# Fitting a minibinder to a thioesterase family protein

A phenylalanine sits on a strand of the target, a thioesterase family protein from Actinomycetota, in a site that mixes nonpolar side chains with basic ones. The binder is a 77-residue minibinder.

Target sequence: MTAIEPGLTNSQTYTVTDDMSPPHLPMKVLSTPDMIRLIEGTCLFGVQPHLPEGQTTVGIHVCVSHAASVASGDDIQIDAVLSEVDRKRLVFDVKVTSGDKLVSEGTHQRFIVG

Starting binder sequence: DKELEKKIKKLIKYLKEELKEDLEKDPNIKITKVNTYIKGLFVVFEFIYIDKKDGGKEEVEDFKVFIEEFIELAKNL

Co-folded model of the target and the binder:
Amino acid sequence: MTAIEPGLTNSQTYTVTDDMSPPHLPMKVLSTPDMIRLIEGTCLFGVQPHLPEGQTTVGIHVCVSHAASVASGDDIQIDAVLSEVDRKRLVFDVKVTSGDKLVSEGTHQRFIVG
Amino acid sequence: DKELEKKIKKLIKYLKEELKEDLEKDPNIKITKVNTYIKGLFVVFEFIYIDKKDGGKEEVEDFKVFIEEFIELAKNL
Repeated sequence: MTAIEPGLTNSQTYTVTDDMSPPHLPMKVLSTPDMIRLIEGTCLFGVQPHLPEGQTTVGIHVCVSHAASVASGDDIQIDAVLSEVDRKRLVFDVKVTSGDKLVSEGTHQRFIVG
Repeated sequence: DKELEKKIKKLIKYLKEELKEDLEKDPNIKITKVNTYIKGLFVVFEFIYIDKKDGGKEEVEDFKVFIEEFIELAKNL
């Protein structure tokens, strides 16, 4: 079995949808809360297959930029790299791109429970 | 929903104790106070502690968990 070790990666592509935008705005663009939710999901699902049955993770820290808008209908790619494992704490380096555009970068931490 | 709210409160308490226990695995750390509160979209767990290797200086570490994550966990209980 592959242990959870630094260097573990998960990359996912998402299409931005209308329901990922702030309500009441005339433009349908990816909101910061929805972008963070997708970042968390990418990290969660990247590590979940490597956990013993009955264990999962909870997000305990997010520090990311939101440097560009992405319209509904456009794609983003989220790249997550596990950079540190400290007992039950998992630190991911994350990057969000849309084509050549940098949308977000930073870190997300998850804590193993179960 | 009052049943969901009870489950969320239990999960918050559970995670607080798990984080505290994890921090206390370092024998140089003595936790002196824990504050738990809601700020914006987050439940915040603020741990105030003394690191014995750092001359007894009081330090703070906090963890911020989206409220929605507790809601999702509670729905699966």

All structures and binding outcomes here come from computation, not measurement.

That phenylalanine is target Phe111. The binder's first helix covers it and reaches target Arg87, Lys88 and Arg89. The binder's third strand pairs with the backbone of target Ile60, and its second helix meets target Arg37, Val58 and Arg110. Each round alters the parent sequence, meaning the best binder so far.

## The strand pairing and its flanking helices

Is glutamate in place of Tyr14, with alanine in place of Lys64, favourable for binding? It is predicted to be unfavourable, and the parent sequence stays. Binder Tyr14 rests against target Val113, whereas glutamate finds no lasting partner. Alanine keeps the backbone hydrogen bond to target Ile60, so the lost aromatic packing is the likelier cause, though neither substitution is tested alone.

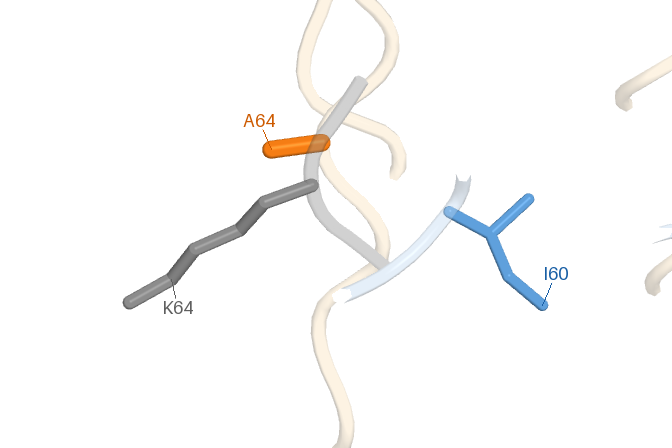
Alanine in place of Lys64 beside target Ile60, with the old side chain gray, the new one orange and the target blue. Throughout, dashed lines are the polar contacts of just the one model drawn; some don't hold up in repeat predictions, and the text doesn't count them.

Is binding diminished by aspartate in place of Lys64, lysine in place of Glu69 and arginine in place of Leu73? Yes, sharply, in the prediction. In the parent sequence, Glu69 forms a salt bridge with target Arg110 and a hydrogen bond to the backbone of target Gly59. Reversing its charge could spoil that arrangement, but the variant cannot be placed reliably, so its contacts are unknown.

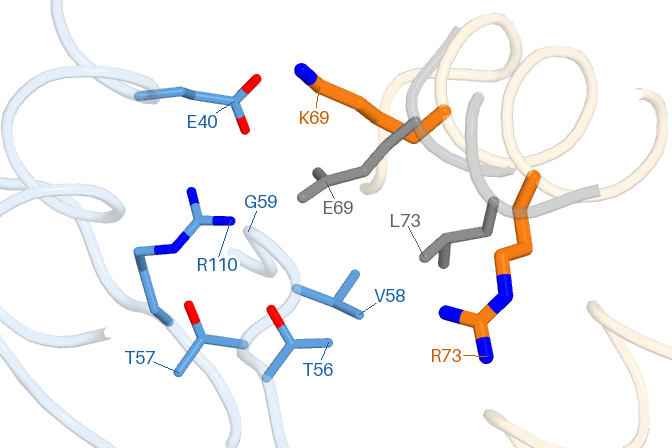
Lysine in place of Glu69 and arginine in place of Leu73, near target Glu40, Val58, Gly59 and Arg110.

Are leucine in place of Asp62, methionine in place of Phe66 and aspartate in place of Glu69 together beneficial, detrimental or neutral? They are computed to be beneficial, and all three enter the parent sequence. Binder position 62 has no stable target contact before or after. Methionine only grazes target Ile36 and Glu40, where phenylalanine packs, and the shorter aspartate loses target Val58, Gly59 and Arg110. Binder Leu41 does gain contact with target Pro33, but the contacts leave the improvement largely unexplained.

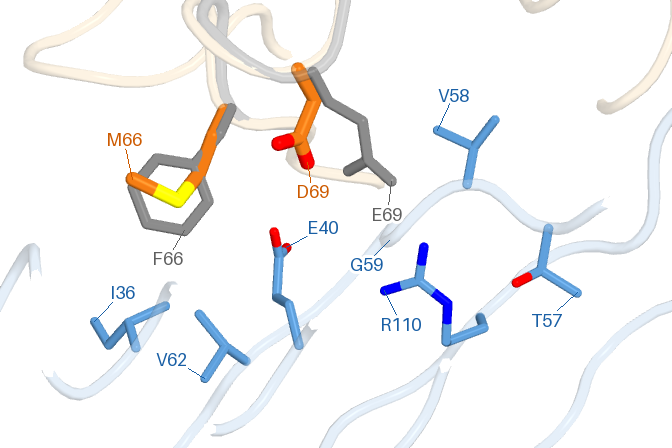
Aspartate in place of Glu69 and methionine in place of Phe66, near target Ile36, Glu40, Val58 and Arg110.

## Around target Phe111 and Ile60

Does tyrosine in place of Leu15, with leucine in place of Phe42, make a stronger binder? No, the predicted binding is far weaker, with no dependable arrangement on the target. In the parent sequence, Leu15 lies against target Phe111 and Phe42 against target Val62. Tyrosine may crowd the first contact, while the smaller leucine may loosen the second.

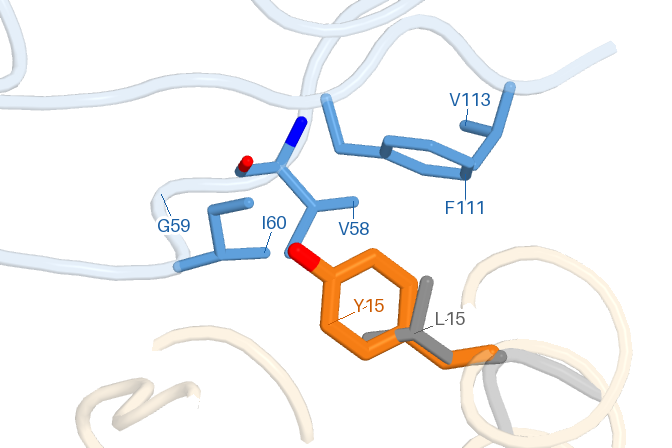
Tyrosine in place of Leu15, overlaid on the parent's pose near target Val58, Phe111 and Val113.

Is it favourable to put tyrosine in place of Leu15, arginine in place of Asp22 and tyrosine in place of Leu41? The prediction is strongly unfavourable, and the variant's placement is uncertain. Binder Asp22 pairs with target Arg87, so arginine would bring positive charge to an already basic patch. The tyrosines also replace leucines that meet target Phe111 and Pro33, so the blame cannot be assigned.

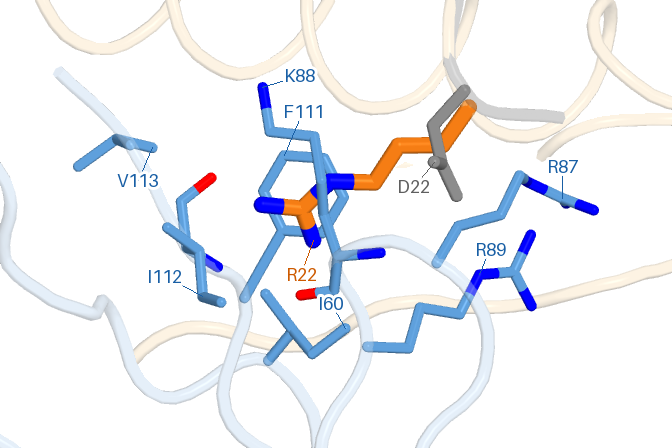
Arginine in place of Asp22, overlaid on the parent's pose near target Arg87, Lys88, Arg89 and Phe111.

Does binding suffer with valine in place of Glu18 and glutamine in place of both Leu23 and Phe63? Yes, modelled binding falls steeply, and no trustworthy complex emerges. Valine cannot reproduce the salt bridge from binder Glu18 to target Lys88, and glutamine is probably a poor stand-in for the Phe63 ring against target Ile60 and Arg89. Binder Leu23 only brushes that arginine.

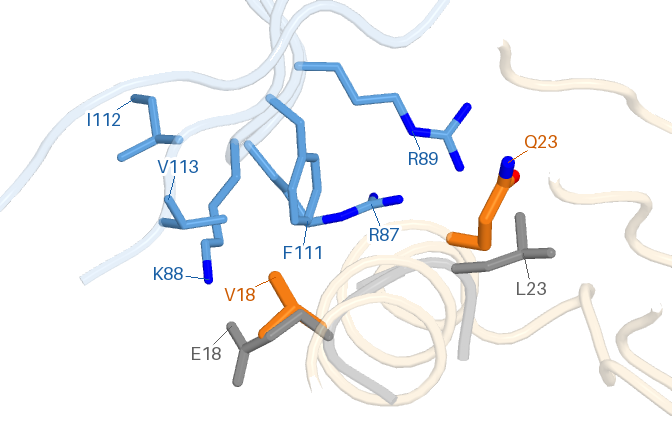
Valine in place of Glu18 and glutamine in place of Leu23, overlaid on the parent's pose near target Lys88, Arg89 and Phe111.

Do glycine in place of Leu19, isoleucine in place of Leu41 and glutamate in place of Leu73 help, harm or change nothing? They are predicted to harm binding greatly, leaving its geometry unresolved. Binder Leu19 covers target Ile60 and Phe111; glycine removes that side chain and tends to destabilize helices. The other substitutions may contribute, reshaping the residue on target Pro33 and putting a charge near target Val58.

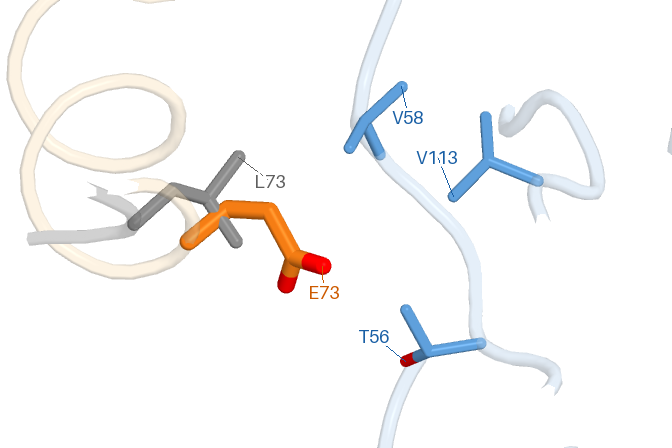
Glutamate in place of Leu73, near target Thr56, Val58 and Val113.

Is the binder stronger with glutamate in place of Phe63 and isoleucine in place of Lys64? No, it is expected to be much weaker, and it finds no convincing position. Binder Lys64 bonds to target Ile60 through its backbone, which isoleucine could also do. Losing the Phe63 ring against that same nonpolar residue seems the greater cost, even with target Arg89 nearby as a possible partner for glutamate.

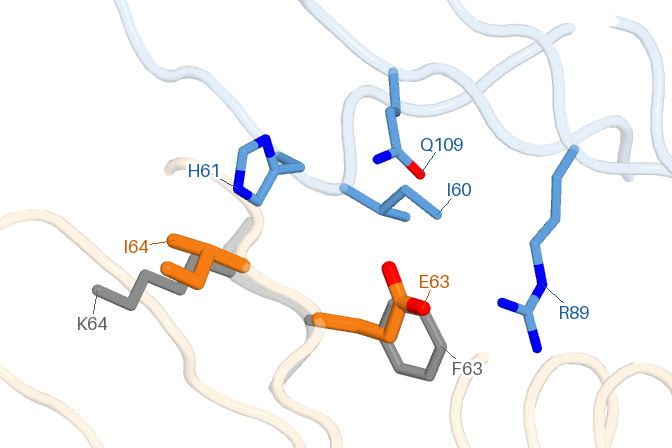
Glutamate in place of Phe63 and isoleucine in place of Lys64, overlaid on the parent's pose near target Ile60, His61 and Arg89.

Is phenylalanine in place of Leu15, with proline in place of Glu18, favourable or unfavourable? It is computed to be highly unfavourable, with no reliable bound structure. Proline cannot keep the salt bridge to target Lys88 and lacks the backbone hydrogen that a helix relies on. The larger ring at binder position 15 may also fit poorly beside target Phe111.

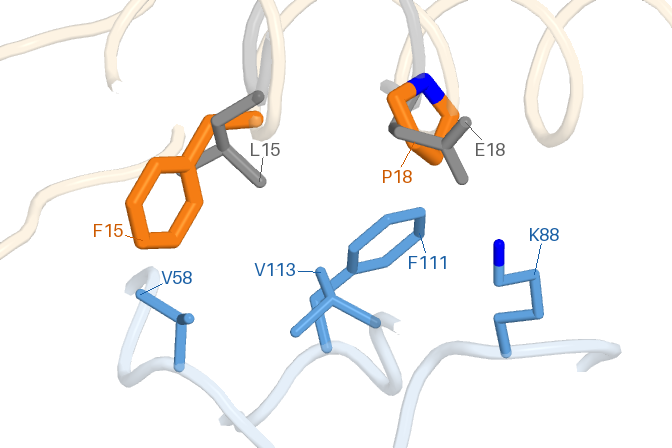
Phenylalanine in place of Leu15 and proline in place of Glu18, overlaid on the parent's pose near target Val58, Lys88 and Phe111.

Is binding reduced by phenylalanine in place of Lys64 and isoleucine in place of Val65? Yes, predicted binding drops. Binder position 64 keeps its backbone bond to target Ile60, and position 65 still meets target Val58 and Ile60. Farther away, binder Leu15 leaves target Phe111 and binder Asp22 loses its bonds to target Arg87, while binder Lys25 approaches target Asp86 and Arg89. The added bulk may shift the binder, but these contacts do not settle the cause.

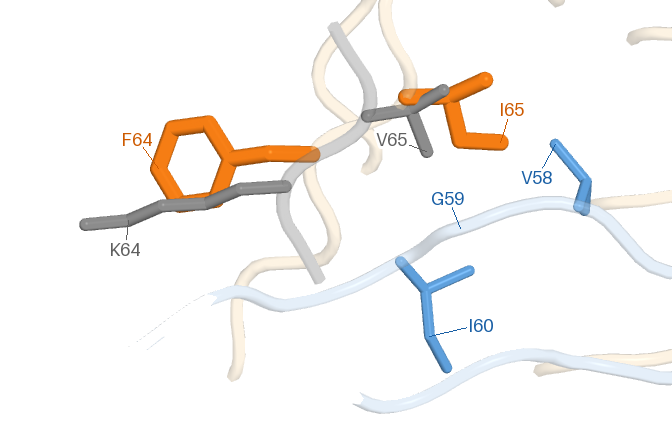
Phenylalanine in place of Lys64 and isoleucine in place of Val65, beside target Val58, Gly59 and Ile60.

Is phenylalanine in place of Leu19, with glutamate in place of Asp69, a gain, a loss or neutral? It is a predicted gain, and both substitutions are carried forward. Phenylalanine offers target Ile60 and Phe111 a broader surface than leucine does. The restored glutamate again reaches target Val58, Gly59 and Arg110, despite the like charge of target Glu40. Either could account for the gain. Binder Phe63 also picks up target Phe111. The Leu15 and Asp22 contacts lost in the previous round disappear here too, so they seem dispensable.

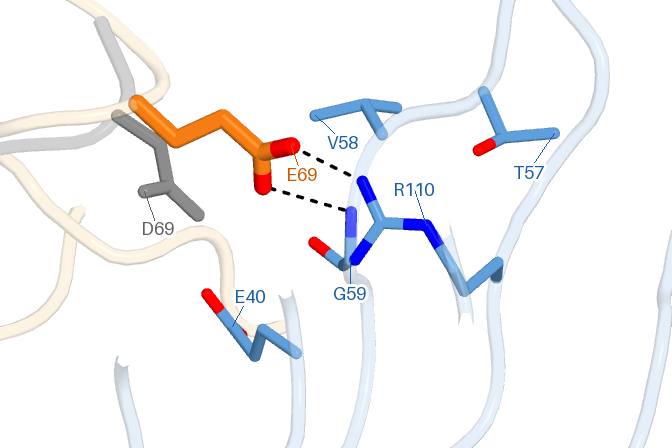
Glutamate in place of Asp69, near target Glu40, Val58, Gly59 and Arg110.

## The basic loop and the rim of the site

Does glycine in place of Glu18, with alanine in place of Leu41, give a stronger binder? No, it is modelled as weaker. Glycine gives up the salt bridge to target Lys88 and scarcely reaches target Phe111, while alanine falls short of target Pro33. Binder Phe42, Phe63 and Met66 also lose packing, which new contacts from binder Lys25 and Leu73 apparently do not offset.

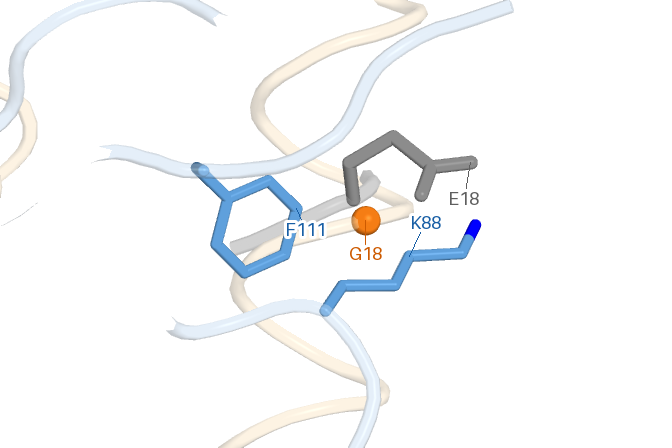
Glycine in place of Glu18, beside target Lys88 and Phe111.

Does binding benefit from tyrosine in place of Asp22 and glutamate in place of Lys25? Yes, the pair is predicted to be favourable and joins the parent sequence. Tyrosine gives up aspartate's salt bridge to target Arg89 but spreads across target Asp86, Arg87, Arg89 and Phe111. It hydrogen-bonds to Asp86 and Arg89 and has a backbone hydrogen bond with Arg87. At binder position 25, a salt bridge to target Arg87 replaces one to target Asp86, and the like-charge encounter with target Arg89 ends. Broader packing and better charge matching may both contribute.

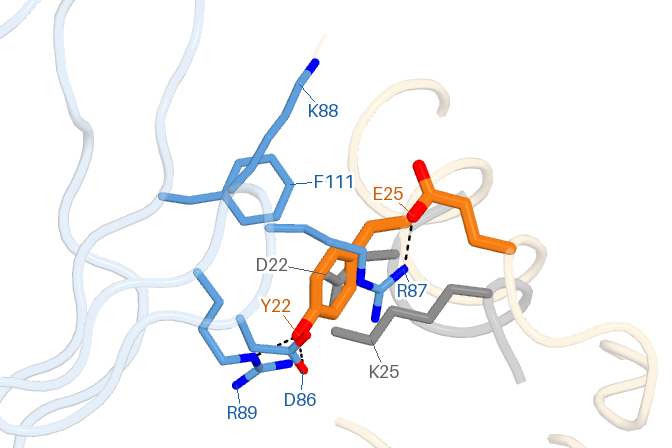
Tyrosine in place of Asp22 and glutamate in place of Lys25, near target Asp86, Arg87, Arg89 and Phe111.

Is binding diminished with tyrosine in place of Leu15 and asparagine in place of Tyr22? Yes, computed binding is greatly diminished, and the complex is poorly defined. Asparagine is probably too short to span target Asp86, Arg89 and Phe111 as tyrosine does. Binder Leu15 now only skims target Val58 and Val113, yet every aromatic replacement there accompanies a large loss, which suggests limited room without proving it.

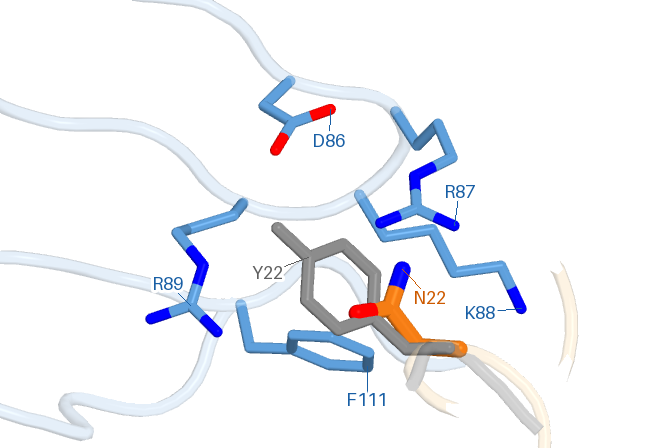
Asparagine in place of Tyr22, near target Asp86, Arg87, Arg89 and Phe111.

Are tyrosine in place of Leu41 and glutamine in place of Val65 beneficial, detrimental or neutral? Together they are predicted to be detrimental. Tyrosine keeps the contact with target Pro33, but glutamine meets target Gly59 instead of Val58. Binder Glu69 also slips off that valine, although binder Phe19 reaches it. A polar amide may suit this nonpolar spot less well than valine does.

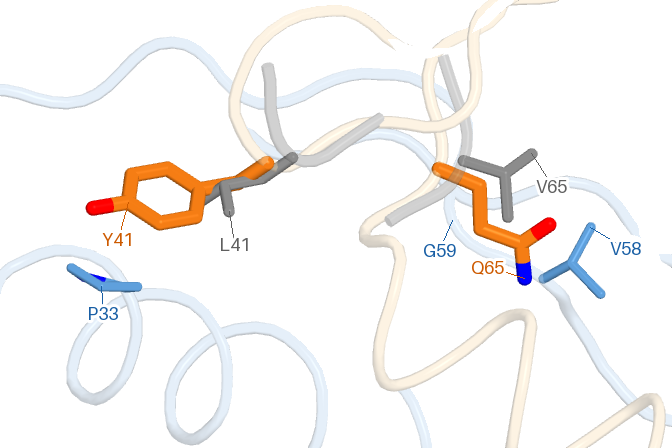
Glutamine in place of Val65 and tyrosine in place of Leu41, near target Pro33, Val58 and Gly59.

Is the binder stronger with aspartate in place of Tyr22, leucine in place of Thr32 and asparagine in place of Lys64? No, it is expected to be weaker. Binder position 32 has no consistent target contact either way, and position 64 keeps its backbone bond. Aspartate forms salt bridges with target Arg87 and Arg89 but loses much of tyrosine's packing, and binder Phe42 leaves target Val62. Charge pairing alone seems not to replace the ring.

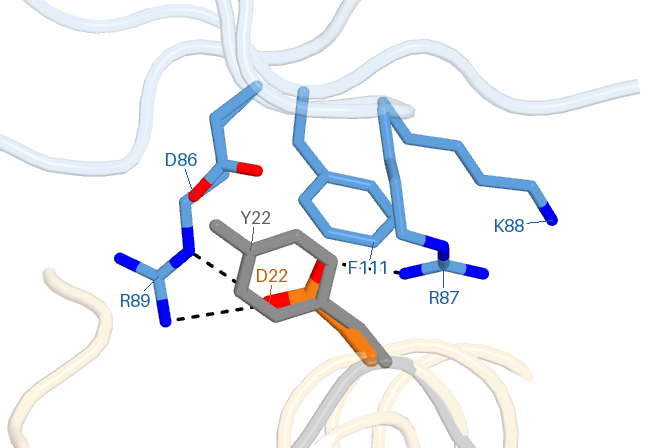
Aspartate in place of Tyr22, near target Asp86, Arg87, Arg89 and Phe111.

## The whole interface

The best design comes from the round that introduces Tyr22 and Glu25. It also carries Phe19, Leu62 and Met66, with Glu69 restored. Its interface is modelled with confidence, and its predicted binding is far better than that of the starting design.

Final binder sequence: DKELEKKIKKLIKYLKEEFKEYLEEDPNIKITKVNTYIKGLFVVFEFIYIDKKDGGKEEVELFKVMIEEFIELAKNL

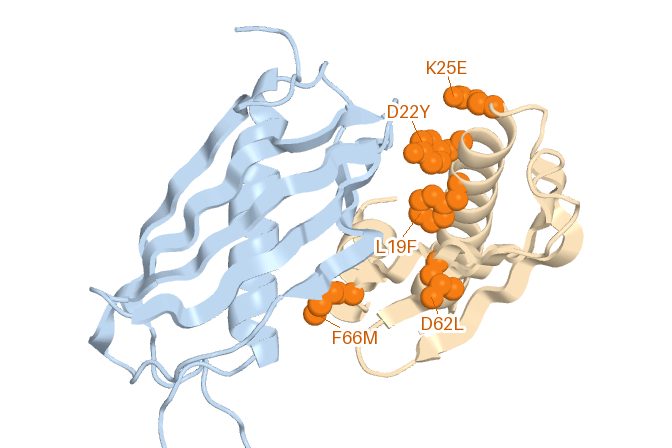
The final complex, with the target pale blue, the binder pale orange and side chains that differ from the start as orange spheres.

The predictions favour a nonpolar centre, with binder Phe19 and Phe63 over target Ile60 and Phe111, beside the backbone pairing at binder position 64. Around it, binder Tyr14, Leu41, Phe42, Val65 and Met66 supply packing against target Val113, Pro33, Val62, Val58 and Ile36, respectively. Toward the basic residues, they favour tyrosine at binder position 22, which both packs and hydrogen-bonds, and glutamates at 18, 25, 61 and 69, facing target Lys88, Arg87, Arg89 and Arg110 in turn.

Because the substitutions come in groups, what to avoid is an inference. In the binder, the predictions disfavour aromatic rings at 15, glycine or proline in the contacting part of the first helix, positive charge at 22 or 69, and polar side chains at 63 or 65.